The target is a nucleotidase from Actinomycetota, possibly a single domain of it: MKIGLDLDGVLCDLGPGVSARIAERFGLATHPATWRSYDLRRLDLGLPEDRFGAFLDEIFADSDLYGEAPVTCGAVSGVAQLRAAGHTVVGITARHAHLADVTTRWLAARGLALDSVHHTQVGTKAQVAAALGVEATVEDNPSEAELLAEVCRSYLLDHPYNRDVVLRRARRIHSWDELVGRLCQLRLFA

The starting design is a 66-residue minibinder: GRKEIRRHLALPFDYVIRDERAAGFTVLSISARRLADGVTLTFLAKDRRGKVVRKRRFFPFNRKFQ

Modelled complex:
């Protein structure tokens, strides 16, 4: 089947890089495991909203945030297993166009062999997934996962920051191993 | 920086989005394949009637995007 993967929060773990930059700019120690909102602007960190918002805009435009990021736990092995099972695996990302070079280099450096990476315009992921013939998607954003569930099988990868969201159509998975188990099931008993 | 402009994917992406809009298409997504001498962009473009088509364009590294 054709599987569409988000990058950030699915393949790429931005948590450490964001945490380190908050500590450097504001002198505040915070750990990604304590974050309870997908929208970082809604975290109650005791910081002025406008200043924190401008900071977030700055760091998410910075190529180094992405180039330095570790892989999400289980992602390298998981992608390899999906491909070995005969699936086509594509990236579907809302990363801005100026991040395309660092994205390409990061994937290669981390051994993440995707068949292609598609940079979407704002609000177009579901249209792009449908047009590509994607049959299943993995997201970390609950709102995007629910929109994608209207066009294909949609999974939300569990994180502390999305754990409290009640899903309607999208399905929560708790690890890459669980995802692989769902998509690579052998039909030994048929 | 500016010394990497002709190897930067942002400029070919911007060219495709602009040219397609002028031709009446909305670009939905762009995928890039990097080659030794340039980059091939494959993109999904939607016409005014909502029909989505797949297009391809090659951008050599030695060309300026002005």

The site centres on a target strand, V117 to T120. The binder's first strand pairs with it, running backbone hydrogen bonds from I30 to target H119 and from L28 to Q121 in the adjoining loop. On one side, the binder's sheet meets a target helix bearing T124, Q127, V128, A131 and L132. On the other, the binder's first helix lies against target A97, H98, A100 and D101, with R105 nearby. All structures here are predictions, and every effect on binding is judged from those models rather than measured.

## Mutant 1: L28Y and R34A

Swapping L28Y and R34A together in the first strand puts the binder far behind in the prediction, so the parent, meaning the best design so far, stays. L28 had rested against target T124, and R34 had formed a salt bridge with target D101. The mutant cannot be placed reliably. Either the bulkier ring or the lost charge could be responsible.

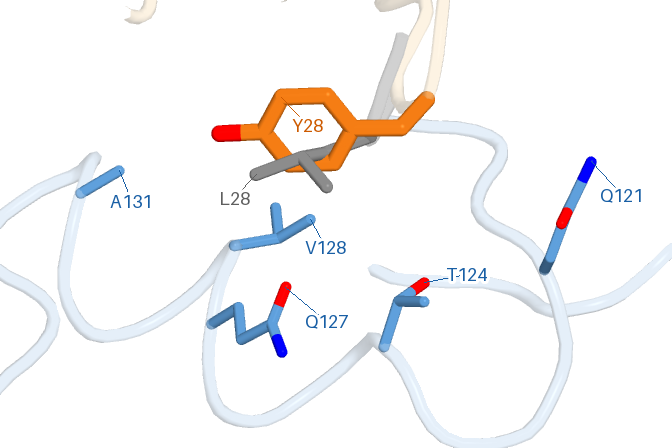
L28Y beside target Q121, T124, Q127 and V128, with the old side chain gray, the new one orange and target residues blue. These views use one predicted model apiece and draw its polar contacts as dashes; the text goes by what most predictions agree on, which may be fewer bonds.

## Mutant 2: I30Y

With I30Y, midway along the first strand, the design is less likely to bind, by the model, and the swap is dropped. Isoleucine had paired with target H119 through its backbone. Tyrosine could in principle do the same, but no dependable complex emerges, which suggests that its side chain fits poorly.

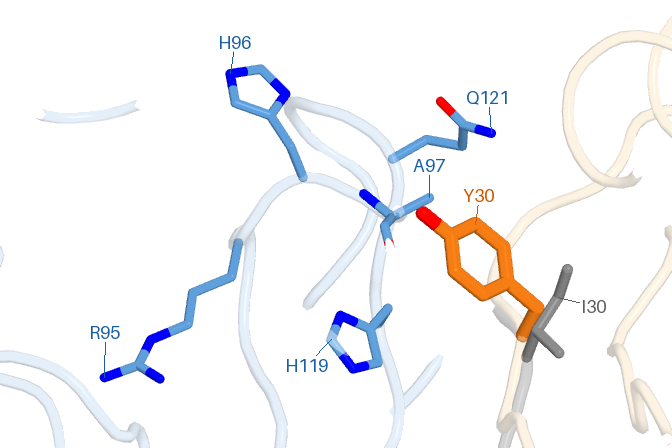
I30Y among target R95, H96, A97, H119 and Q121.

## Mutant 3: F43Y

F43Y, in the binder's second strand, leaves the modelled interaction about the same and is not kept. Neither ring makes lasting contact with the target, so the added hydroxyl has no obvious partner there.

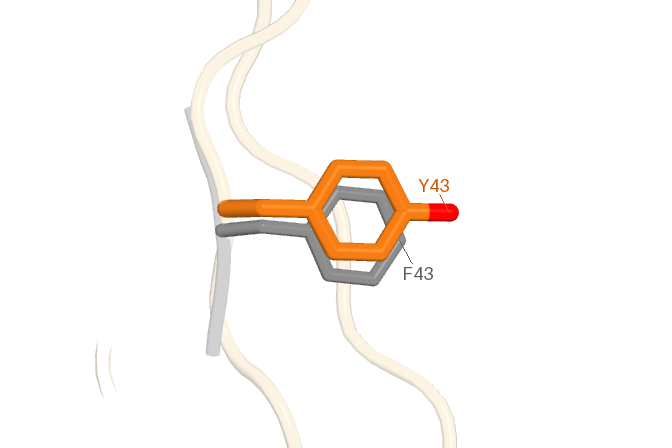
F43Y, with no target residue near enough to draw.

## Mutant 4: I30W

The I30W mutant comes out level in the prediction, and the parent stands. Tryptophan keeps the backbone bond to target H119 and lies against A97, A100 and H119. Meanwhile binder A10 loses contact with target H98, and binder F13 with H119. The strand's gain may be offset by the helix's loss. Since tryptophan fits, size alone cannot explain the tyrosine result.

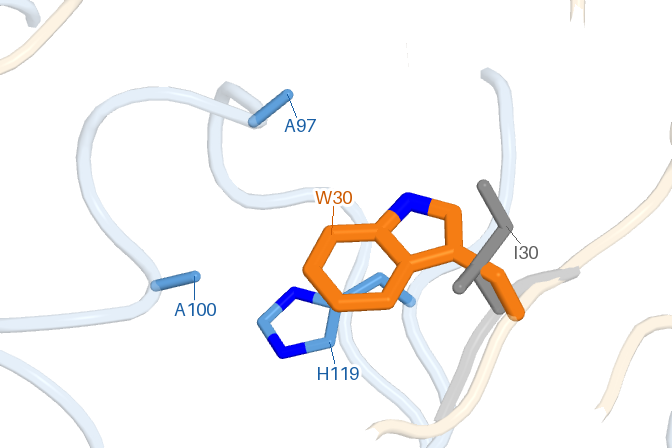
I30W with target A97, A100 and H119.

## Mutant 5: K3R and K46R

Making both K3R and K46R has little effect on predicted binding, and neither is carried forward. Position 3, in the binder's first helix, has no stable target partner with either residue. On the second strand, arginine 46 hydrogen-bonds to target Q127 as lysine did, preserving both charge and contact.

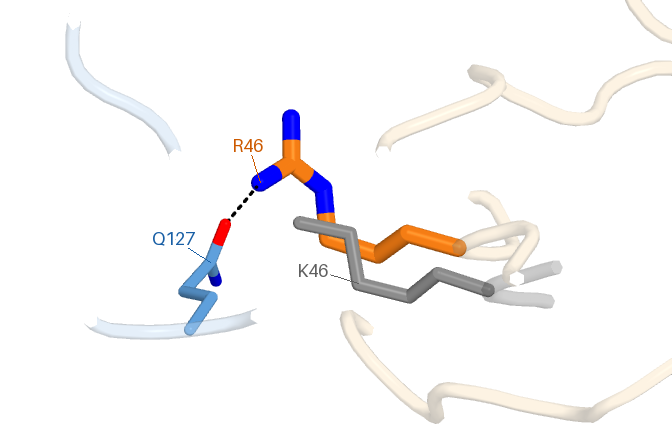
K46R next to target Q127.

## Mutant 6: S29N

The modelled interaction gets much weaker with S29N, so serine stays. This small first-strand residue tucks against target T120 and V128, where the target's strand and helix meet. With asparagine, the binder's placement becomes uncertain. The larger amide probably lacks room in that junction.

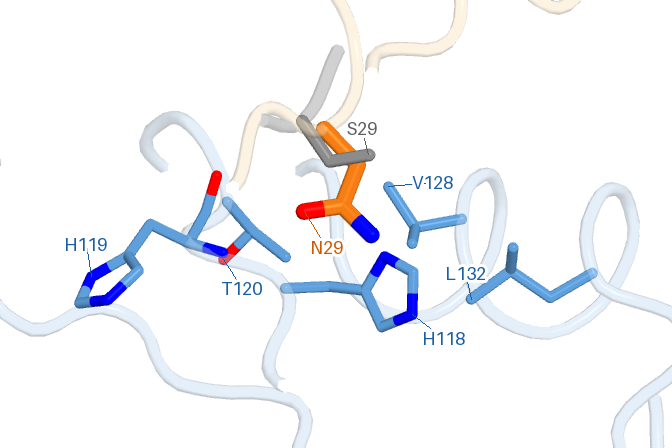
S29N laid onto the parent's pose, near target H118, T120, V128 and L132.

## Mutant 7: A32R and L44S

Together, A32R and L44S sharply diminish predicted binding and are discarded. In the parent, A32 on the first strand only grazes target V117, while L44 on the second covers target V128 and L132. The model finds no convincing arrangement for the mutant. Serine would leave that hydrophobic patch poorly covered, and arginine might crowd the paired strands, but the two effects cannot be separated.

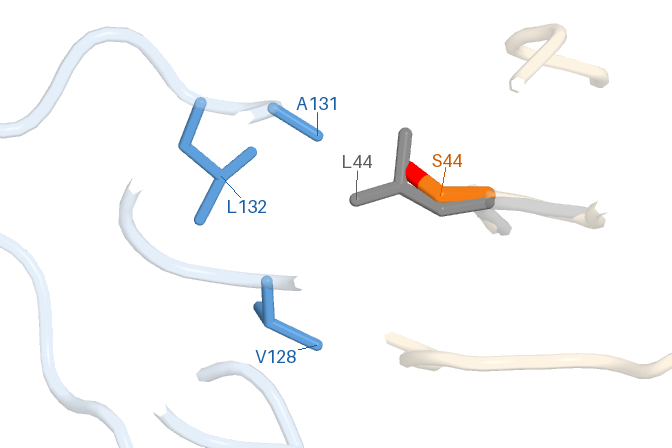
L44S laid onto the parent's pose, facing target V128, A131 and L132.

## Mutant 8: I30N

I30N falls far behind the parent in the prediction and is set aside. The backbone pairing with target H119 can no longer be modelled with confidence. Asparagine is polar and a poorer strand former than isoleucine. Taken with tyrosine and tryptophan, this hints that the position tolerates bulk better than an amide or hydroxyl at the side chain's tip.

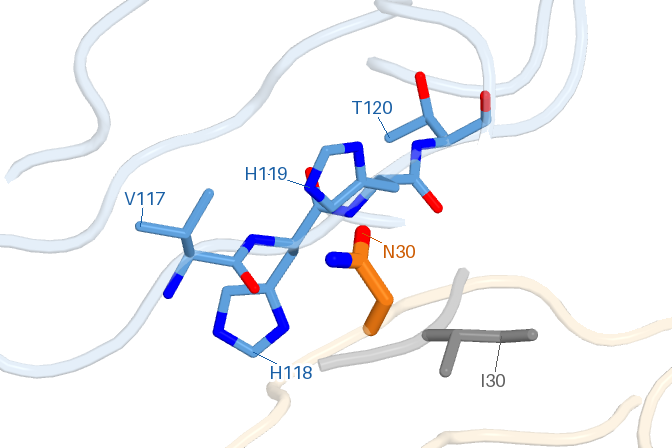
I30N laid onto the parent's pose, along target V117 to T120.

## Mutant 9: R6D

Reversing a charge in the first helix with R6D makes the design more likely to bind, by the model, and it becomes the parent. Arginine had no consistent partner on the target, whereas aspartate sits against target R105 and forms a salt bridge. The gain plausibly comes from offering that basic residue an opposite charge.

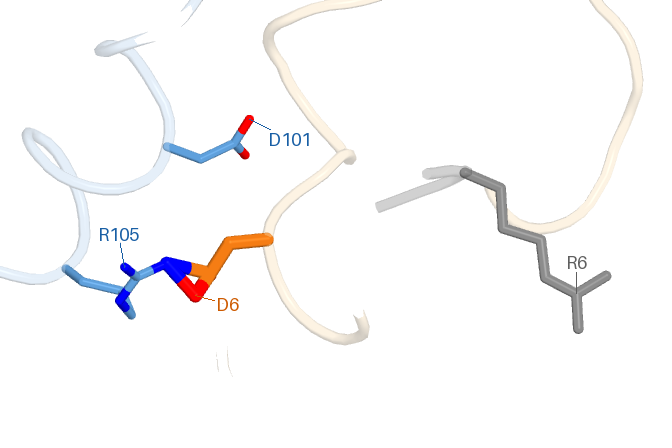
R6D with target D101 and R105, the old binder laid onto the new pose.

## Mutant 10: P12A and K46Q

Adding P12A and K46Q is predicted to boost binding greatly, and both join R6D in the parent. Lysine 46 had been only brushing target Q127, and glutamine makes a hydrogen bond to it. Position 12 has no steady contact before or after, but removing proline may let the binder's first helix form more regularly. Either swap could account for the gain.

Other contacts shift too. Binder I5 now meets target D101, and binder D6 reaches target H98 and hydrogen-bonds to S63. Binder L9 loses its backbone bond to D101, while binder F13 and S31 stop packing against target A100 and H118, respectively.

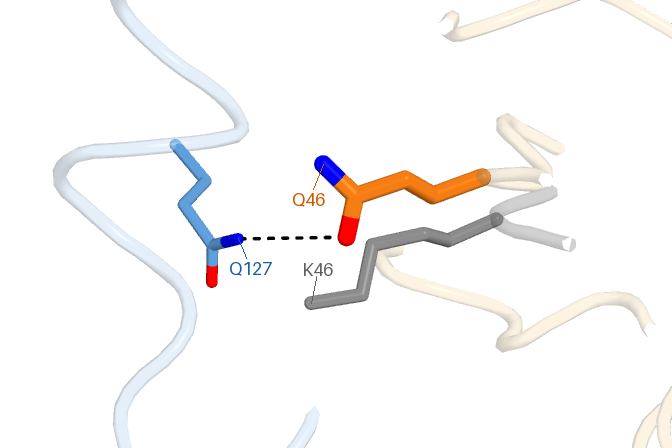
K46Q next to target Q127.

## Mutant 11: F13S

F13S, in the first helix, comes out ahead in the prediction and is carried forward. Phenylalanine had leaned on target A97 and H119, whereas serine just skims A97. Binder L9 and A10 now settle against target H98, and binder R2 against target R105, although D6 leaves H98 and L9 leaves A100. An unfavorable approach between binder D6 and target D101, both acidic, also disappears. Removing the ring seems to let the helix seat more comfortably.

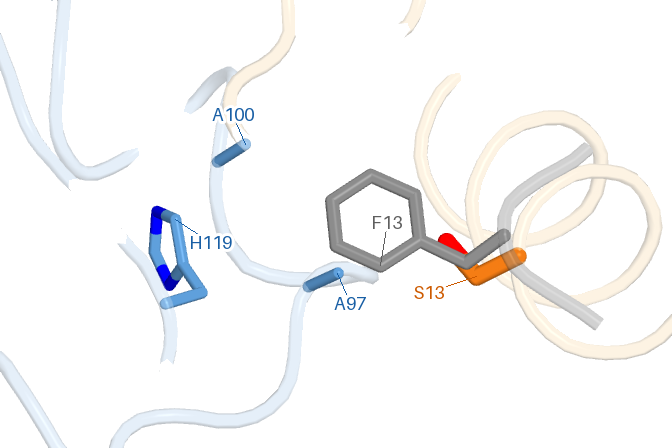
F13S beside target A97, A100 and H119.

## Mutant 12: L28F

By the model, L28F makes binding much less likely, and leucine is retained. Phenylalanine keeps the backbone bond to target Q121 and lies across Q127, V128 and A131, but gives up leucine's packing and hydrogen bond with T124. Binder S29 also loses target T120, and V52, on the binder's third strand, loses target A131. The ring may be wedging the sheet away from its seat.

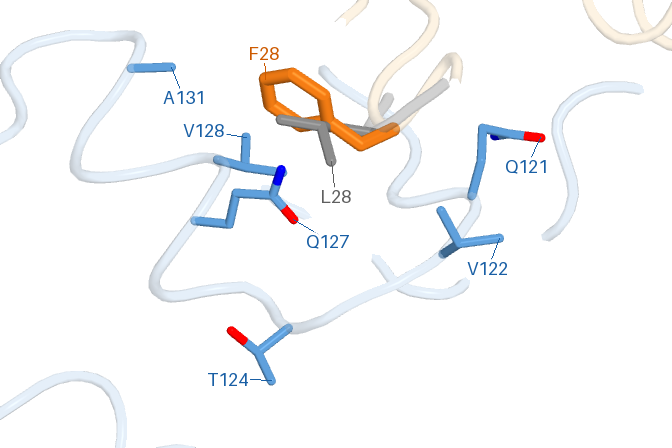
L28F among target Q121, T124, Q127, V128 and A131.

## Mutant 13: S13L

With S13L the modelled interaction gets far weaker, so the parent keeps serine. Leucine presses on target A97 more fully, but binder L9 comes off target D101, binder V52 comes off target A131, and binder R34 approaches the like charge of target R105. As with phenylalanine, a large hydrophobic group here appears to buy local contact at the expense of the wider fit.

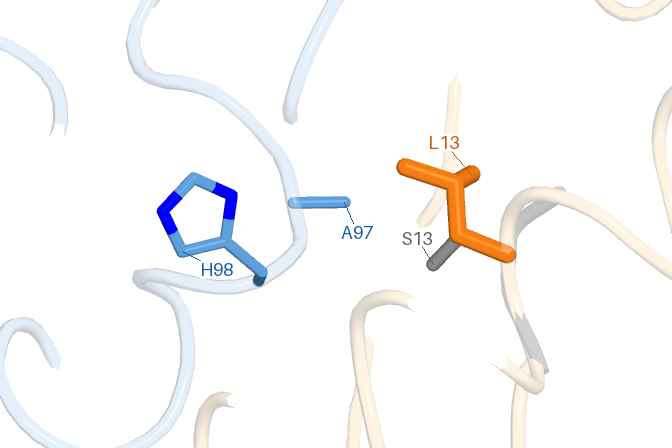
S13L near target A97 and H98.

## Mutant 14: I5M

Predicted binding hardly moves with I5M, which is not adopted. Both side chains rest against target D101 from the binder's first helix, and methionine's extra reach finds no new partner.

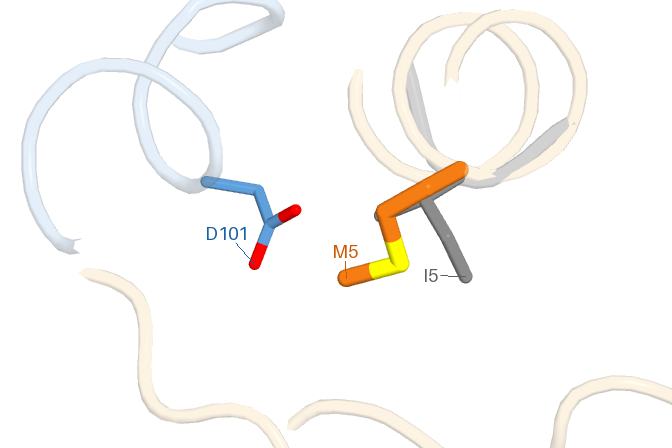
I5M beside target D101.

## Mutant 15: D6L and S29D

The pair D6L and S29D lands far behind in the prediction, leaving the parent unchanged. Binder D6 had hydrogen-bonded to target S63, and binder S29 had fitted against target T120 and V128. The mutant has no trustworthy bound position. Leucine's side chain cannot hydrogen-bond, and aspartate would put a charge into a snug, partly hydrophobic spot, so either or both may matter.

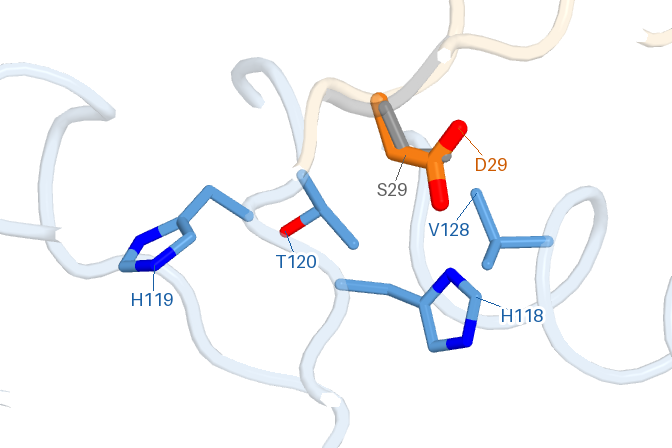
S29D laid onto the parent's pose, near target H118, H119, T120 and V128.

## Mutant 16: L28H

L28H is predicted to diminish binding greatly and is dropped. Leucine had nestled against target T124 and Q127 while its backbone bonded to Q121 and T124. With histidine, the model cannot settle on a complex. Together with phenylalanine, this suggests that a flat, rigid ring suits the spot less well than a branched aliphatic chain.

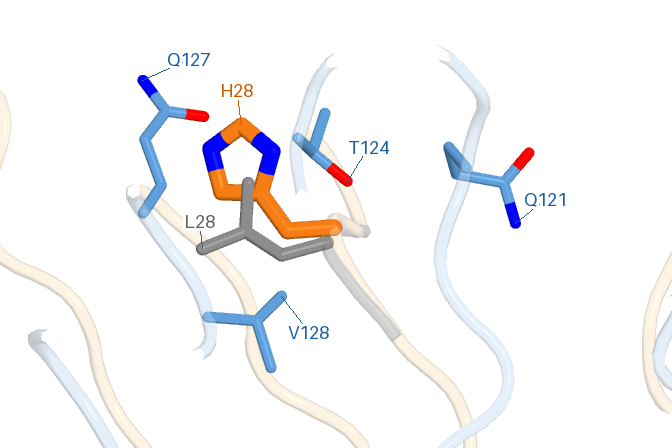
L28H with target Q121, T124, Q127 and V128.

## Mutant 17: I30L

The I30L mutant is about as likely to bind as the parent, by the model, so isoleucine stays. Leucine preserves both the contact with target A97 and the backbone bond to H119, as one might expect of a similar hydrophobe. Binder R34 loses its salt bridge to target D101 at no evident cost, so that bridge may be dispensable here.

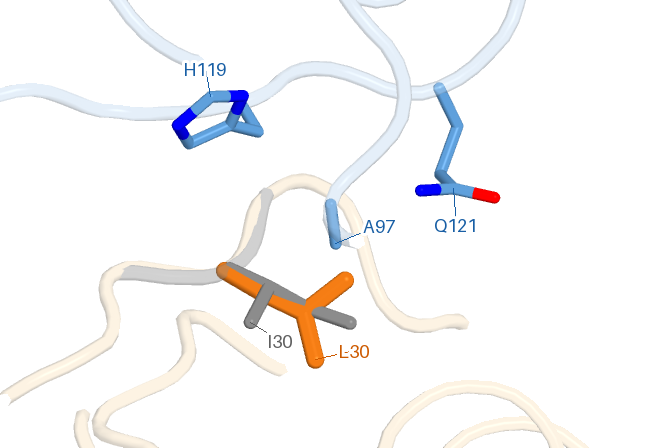
I30L beside target A97, H119 and Q121.

## Mutant 18: A32M

A32M, on the first strand, roughly ties with the parent in the prediction and is not kept. Alanine scarcely reaches target A100, while methionine lies against A100 and D101. However, binder A10 loses target H98 and binder R34 nears the positive charge of target R105, which may cancel the benefit.

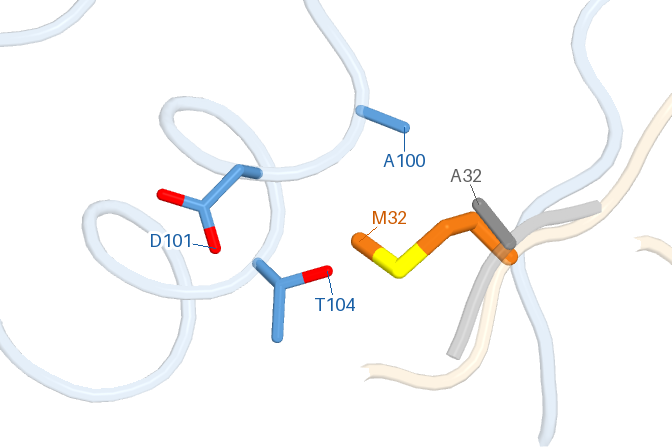
A32M near target A100, D101 and T104.

## The best design and what the target wants

Mutant 11 is the best overall, carrying R6D, P12A, F13S and K46Q. It has a confidently modelled interface and comes out far ahead of the start in the prediction.

Its sequence is: GRKEIDRHLALASDYVIRDERAAGFTVLSISARRLADGVTLTFLAQDRRGKVVRKRRFFPFNRKFQ

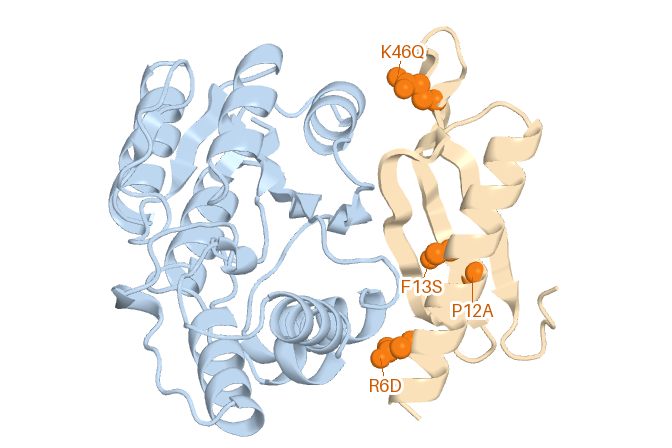
The whole final complex, with the target pale blue, the binder pale orange and side chains that differ from the start as orange spheres.

The predictions favor a binder strand, residues 28 to 31, hydrogen-bonded along target V117 to Q121. They prefer leucine at 28 against target T124 and Q127, and a small serine at 29 against T120 and V128. Position 30 accepts isoleucine, leucine or tryptophan. Beside this strand, binder L44 and V52 cover target L132 and A131, and glutamine 46 bonds to target Q127, though its benefit is seen only together with alanine replacing proline at 12.

In the binder's first helix, the predictions favor aspartate over arginine at 6, where it first pairs with target R105 and finally bonds to S63. They also favor a small residue at 13, which seems to let binder I5, L9 and A10 lie along target H98 and D101.

The swaps to avoid are rings at 28, asparagine at 29 or 30, tyrosine at 30 and large hydrophobes at 13. Aspartate at 29 and serine at 44 are suspect too, though each appears only in a double swap. Extra packing at one position brings no predicted gain in these mutants when contacts elsewhere are lost along with it.